# Fitting an antibody Fv to a Desulfosporosinus regulator

The site on this putative transcriptional regulator from Desulfosporosinus posed a mixed chemical problem. Aromatic rings lay beside an arginine, and a loop placed a glutamine among isoleucines and a proline, so a binder had to cover nonpolar surface while accommodating polar groups. All structures and outcomes here came from computation, not experiment.

Target: MSKKEYAPRHAPAFILLFLARKSDYGGSLLASMKREMPHFLGDSAMVYRTLRALEGEGCIESRWDIQDIGQPKRFYVITLKGKERLEEYLRDIKMRQENFQFFINEYQALLQSTPPTEE

Starting Fv: VH: QVQLVQSGAEVKKPGASVKVSCKASGYTDTDYVMNWVRQAPGQGLEWMGLILSDNGKTNYAQKLQGRVTMTTDTSTSTAYMELRSLRSDDTAVYYCARIDDRGGFGYWGQGTLVTVSS VL: DIQMTQSPSSLSASVGDRVTITCKASQNIGDELGWYQQKPGKAPKRLIYSADSLESGVPSRFSGSGSGTEFTLTISNLQPEDFATYYCQQNLTTPSTFGQGTKLEIK

Numbering ran sequentially along each chain. Binder residues are marked VH or VL, and unmarked residues belong to the target. Each design was built on and compared with the reference, the best design so far.

## 1. VH D29W/R102M

VH D29W/R102M ranked far worse than the starting Fv. VH Asp29 had grazed Arg74, while VH Arg102 had rested on Tyr48 near the like-charged Arg52. Removing that possible repulsion was chemically plausible, but the complex could not be modelled reliably, leaving the cause of the decline unknown.

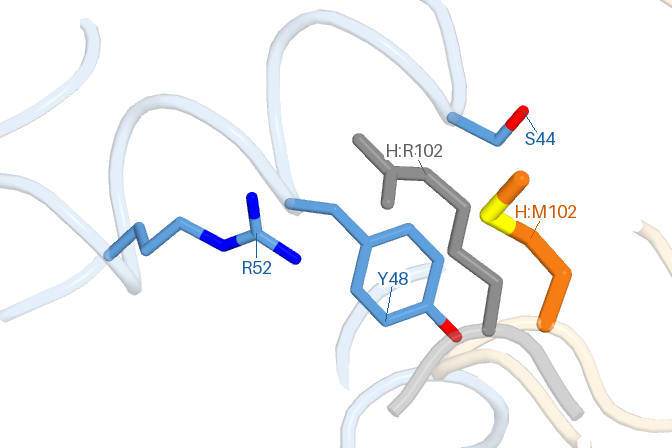
VH R102M is shown with the old side chain in gray, the new in orange, and target Ser44, Tyr48 and Arg52 in blue. Throughout, dashed lines are the polar contacts of just the one model drawn; the text counts only contacts that most of the models share.

## 2. VH L52S/D101I

Predicted binding was reduced by VH L52S/D101I. VH Ser52 still met Ile66 but no longer reached Pro72. VH Ile101 added Trp64 to its contacts with Tyr48 and Arg74, but lacked the aspartate's hydrogen bond to Tyr76. The added packing apparently did not offset the losses.

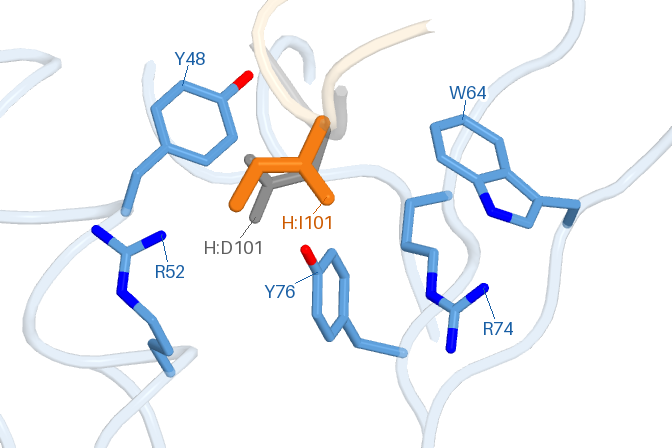
VH D101I is shown with target Tyr48, Trp64, Arg74 and Tyr76.

## 3. VH D31S/D100P

VH D31S/D100P ranked worse. VH Ser31 kept the backbone hydrogen bond to Trp64 but lost packing there and the salt bridge to Arg74. VH Asp101 paired with that arginine instead, releasing Tyr76. VH position 100 only brushed Trp64 either way, although proline may have altered the loop's shape.

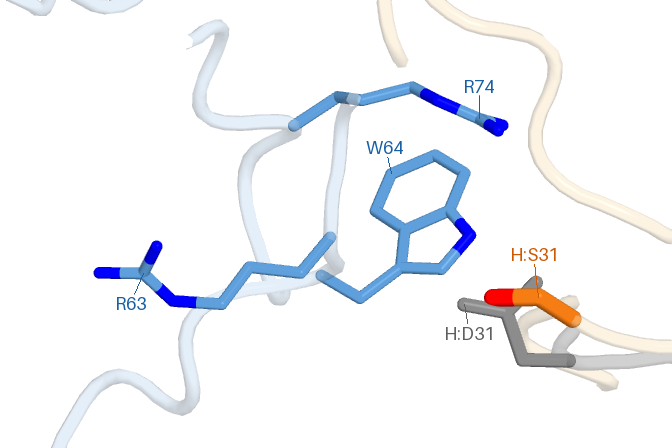
VH D31S is shown with target Arg63, Trp64 and Arg74.

## 4. VH L52F/VL S53L

VH L52F/VL S53L was predicted to be damaging. VH Phe52 reached Trp64 in addition to Ile66 and Pro72, while VL Leu53 replaced a hydrogen bond to Ser44 with packing. The bond from VH Asn35 to Gln71 also disappeared, suggesting that the added bulk shifted the fit.

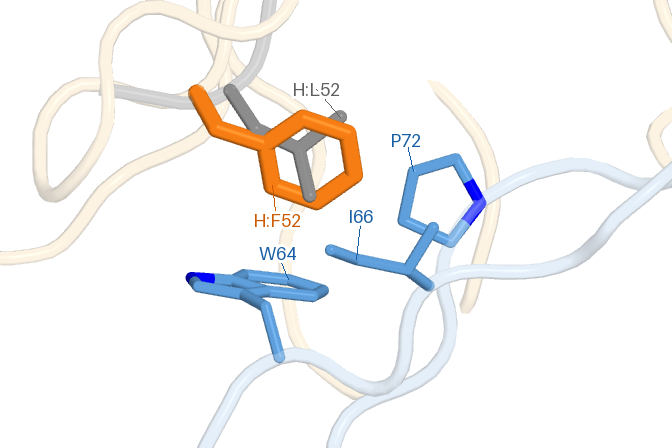
VH L52F is shown with target Trp64, Ile66 and Pro72.

## 5. VH D101Y/VL T93W

With VH D101Y/VL T93W, predicted binding was sharply reduced. VH Tyr101 reached Arg52 but forfeited the Tyr76 hydrogen bond, and VL Trp93 settled against Ile69. Both VH Leu52 and VH Ile99 came away from Pro72, so the large rings may have displaced existing packing.

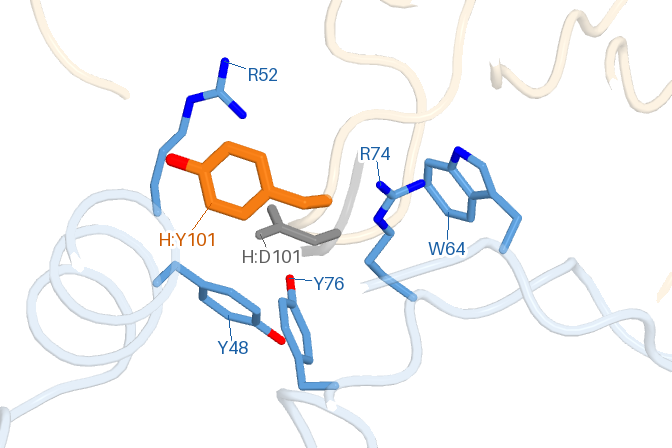
VH D101Y is shown with target Tyr48, Arg52, Arg74 and Tyr76.

## 6. VL Y49N/S53Q

VL Y49N/S53Q was predicted to be tolerated, ranking about level, and was not kept. VL Asn49 lost the framework tyrosine's packing against Tyr48 and its bond to the Ala45 backbone. VL Gln53 merely skimmed Ser44, where serine had formed a hydrogen bond. These helix contacts therefore seemed dispensable.

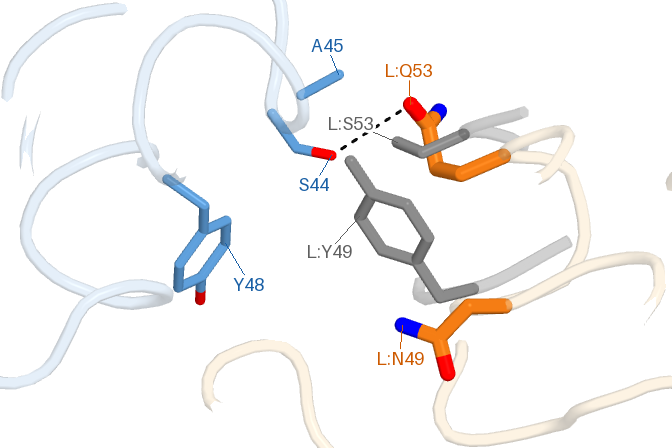
VL Y49N/S53Q is shown with target Ser44, Ala45 and Tyr48.

## 7. VH N35H/VL L92V

The VH N35H/VL L92V design ranked worse. VH His35 did not reproduce the asparagine's hydrogen bond to Gln71, although the backbones of VL Val92 and VL Thr93 gained bonds to that residue. The larger histidine ring may have suited the space beside Gln71 less well than an amide.

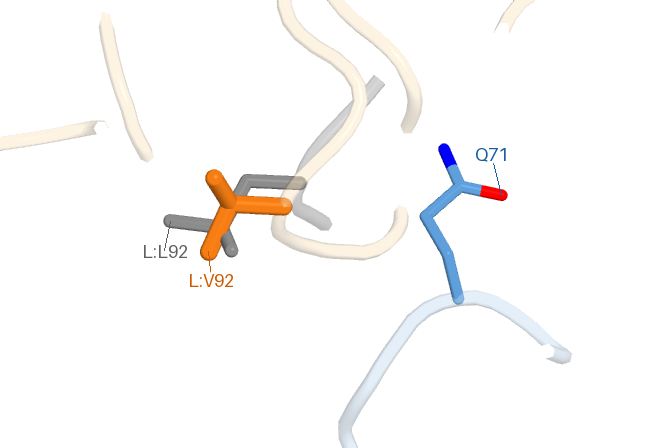
VL L92V is shown with target Gln71.

## 8. VH I99L/VL T94L

VH I99L/VL T94L improved predicted binding and became the reference. In CDR-H3, VH Leu99 retained Trp64 and Pro72 and added Gln71. VL Leu94 lay against Gln71, where threonine had also covered Gly70. Gln71 lost its bond to VH Asn35 but gained a backbone bond to VL Leu92. Leucine, branching farther from the backbone, may have fitted around Gln71 better, though neither edit was tested alone.

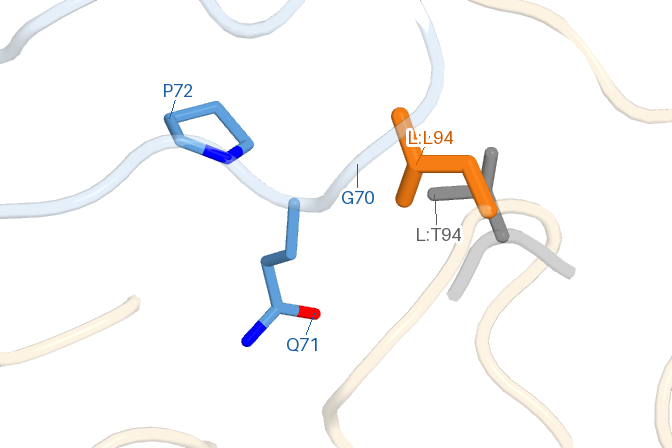
VL T94L is shown with target Gly70, Gln71 and Pro72.

## 9. VH D101P/VL E55D

VH D101P/VL E55D was predicted to be advantageous, and both edits were carried forward. VH Pro101 gave up hydrogen bonds to Tyr48 and Tyr76, kept packing against Tyr48 and Arg74, and added Trp64. VH Asn35 regained its Gln71 bond, while VL position 55 had no lasting contact before or after. Isoleucine had met the same partners as proline in design 2, so the compact, rigid ring may have mattered, although the accompanying edits differed.

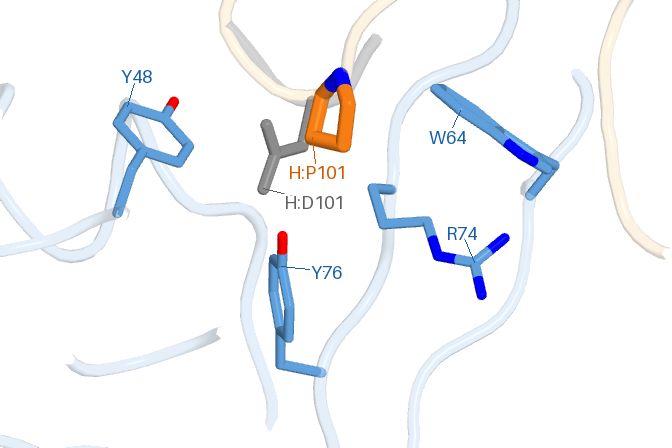
VH D101P is shown with target Tyr48, Trp64, Arg74 and Tyr76.

## 10. VH L99I/F105N

Against the new reference, VH L99I/F105N ranked worse. The restored VH Ile99 lost Pro72, and VH Asn105 lacked the phenylalanine's faint contact with Gln71. The VH Asn35 bond to Gln71 went too. Either edit could have loosened the fit around this target loop.

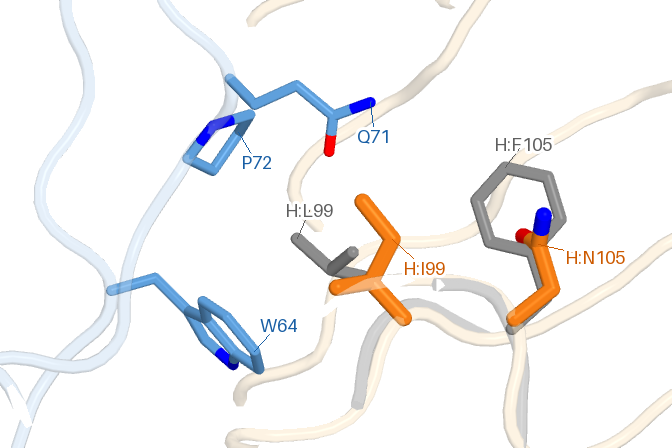
VH L99I/F105N is shown with target Trp64, Gln71 and Pro72.

## 11. VL Y49F/S96L

VL Y49F/S96L reduced predicted binding. VL Tyr49 had by now only grazed Ser44 and Ala45, and phenylalanine grazed Ser44 alone. VL position 96 stayed at the fringe of Gln71. These small contact changes did not explain the result.

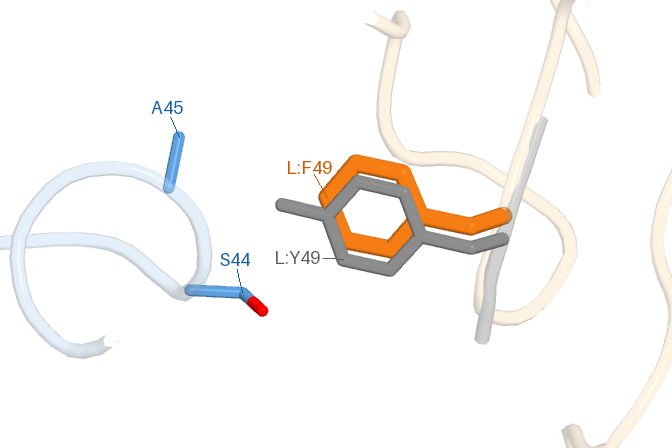
VL Y49F is shown with target Ser44 and Ala45.

## 12. VH V33L/VL N91Y

VH V33L/VL N91Y was predicted to be severely damaging. VH Leu33 still lay against Trp64 and Pro72, and VL Tyr91, like asparagine, scarcely met Gln71. However, hydrogen bonds from VH Asp31 to Trp64 and from VH Asn35 to Gln71 vanished, as did VH Leu52 packing against Pro72. The larger side chains probably disturbed their neighbours.

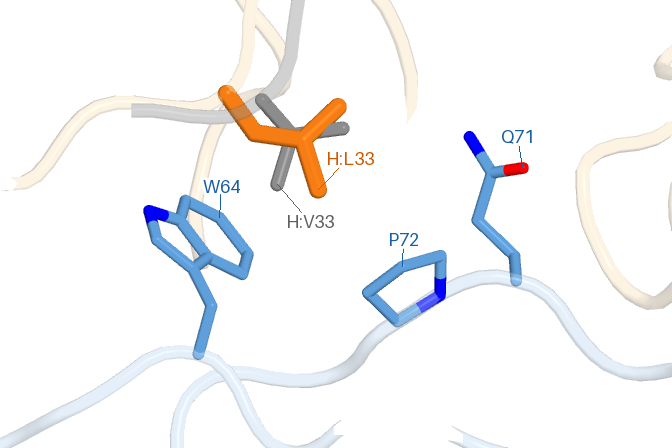
VH V33L is shown with target Trp64, Gln71 and Pro72.

## 13. VH L52H/L99Q

Predicted binding was essentially unchanged by VH L52H/L99Q, and the reference stood. VH His52 kept Ile66 and exchanged Pro72 for Trp64, while VH Gln99 kept Trp64 and Pro72 but lost Gln71. New hydrogen bonds from VH Asp31 to Trp64 and Arg74 may have compensated.

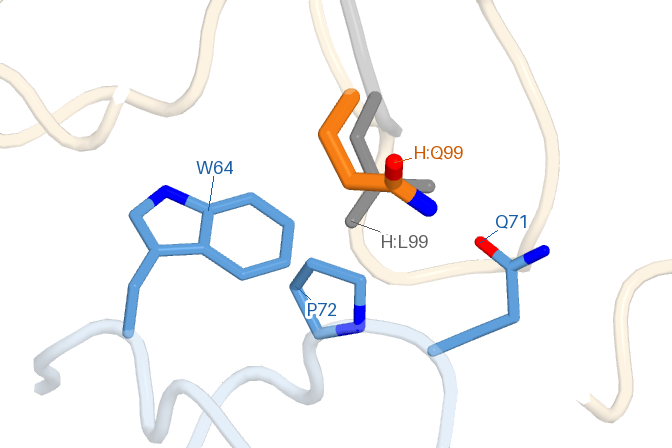
VH L99Q is shown with target Trp64, Gln71 and Pro72.

## 14. VH V33I/P101K

VH V33I/P101K ranked far worse. Both original residues had rested against Trp64, and no dependable pose emerged for their replacements. A long, positive lysine near Arg74 was one possible cause, and crowding by VH Ile33 another.

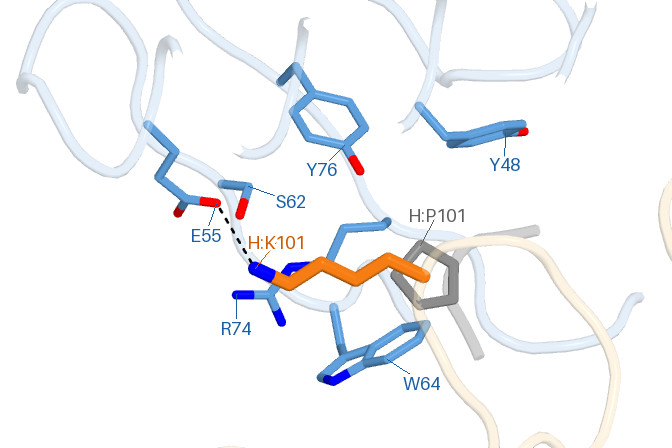
VH P101K is shown with target Tyr48, Trp64, Arg74 and Tyr76.

## 15. VH R102F/VL T93A

With VH R102F/VL T93A, predicted binding was reduced. VH Phe102 left the arginine's partner, Tyr48, for Gly26, Gly27, Leu30, Ser44, Val47 and Leu51. VL Ala93 lost the threonine's packing against Ile69. The new, largely nonpolar patch apparently did not repay what was given up.

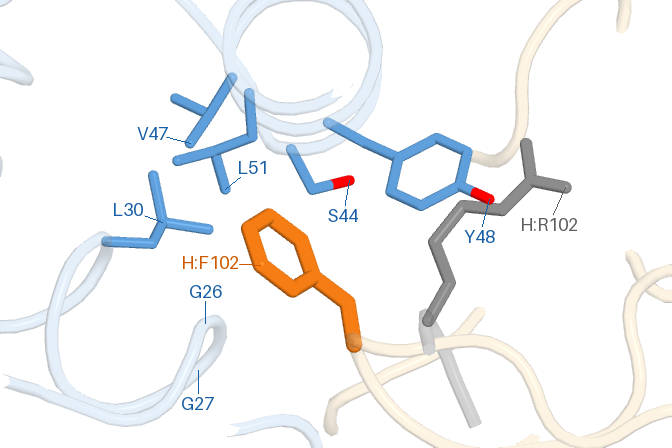
VH R102F is shown with target Leu30, Val47, Tyr48 and Leu51.

## The final design and what the predictions favored

Design 9 was the best overall, carrying VH I99L/D101P and VL E55D/T94L. It ranked far better than the start, and its interface was predicted with confidence.

Final Fv: VH: QVQLVQSGAEVKKPGASVKVSCKASGYTDTDYVMNWVRQAPGQGLEWMGLILSDNGKTNYAQKLQGRVTMTTDTSTSTAYMELRSLRSDDTAVYYCARLDPRGGFGYWGQGTLVTVSS VL: DIQMTQSPSSLSASVGDRVTITCKASQNIGDELGWYQQKPGKAPKRLIYSADSLDSGVPSRFSGSGSGTEFTLTISNLQPEDFATYYCQQNLTLPSTFGQGTKLEIK

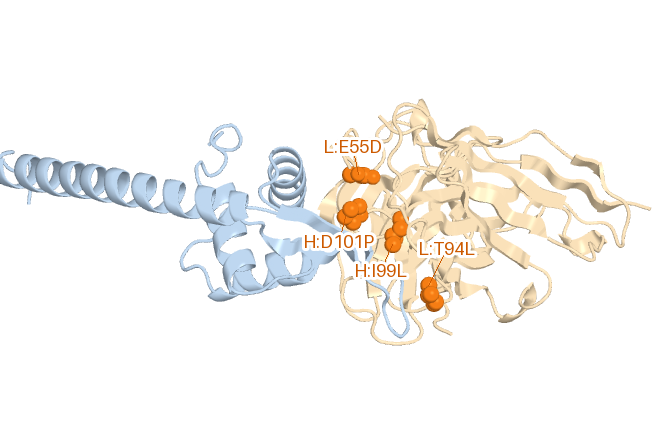
The whole final complex is shown with the target in pale blue, the binder in pale orange, and side chains changed from the start as orange spheres.

The predictions favored close packing around Trp64, Gln71 and Pro72, although paired edits left each positional preference an inference. VH Val33, VH Leu52, VH Leu99 and VL Leu94 supplied modestly sized aliphatic side chains, with histidine and glutamine tolerated together at VH positions 52 and 99. Compact VH Pro101 met Tyr48, Trp64 and Arg74, flanked by VH Arg102 on Tyr48, while VL Thr93 covered Ile69. The favored polar groups were an acid at VH position 31 for Arg74 and a small amide at VH position 35, though its bond to Gln71 was not essential.

Hydrogen bonds from VL to Ser44 and Ala45 appeared optional. The predictions argued against designs that enlarged VH Val33, removed VH Asp31, placed tyrosine or lysine at VH position 101, or added large aromatic rings to CDR-L3.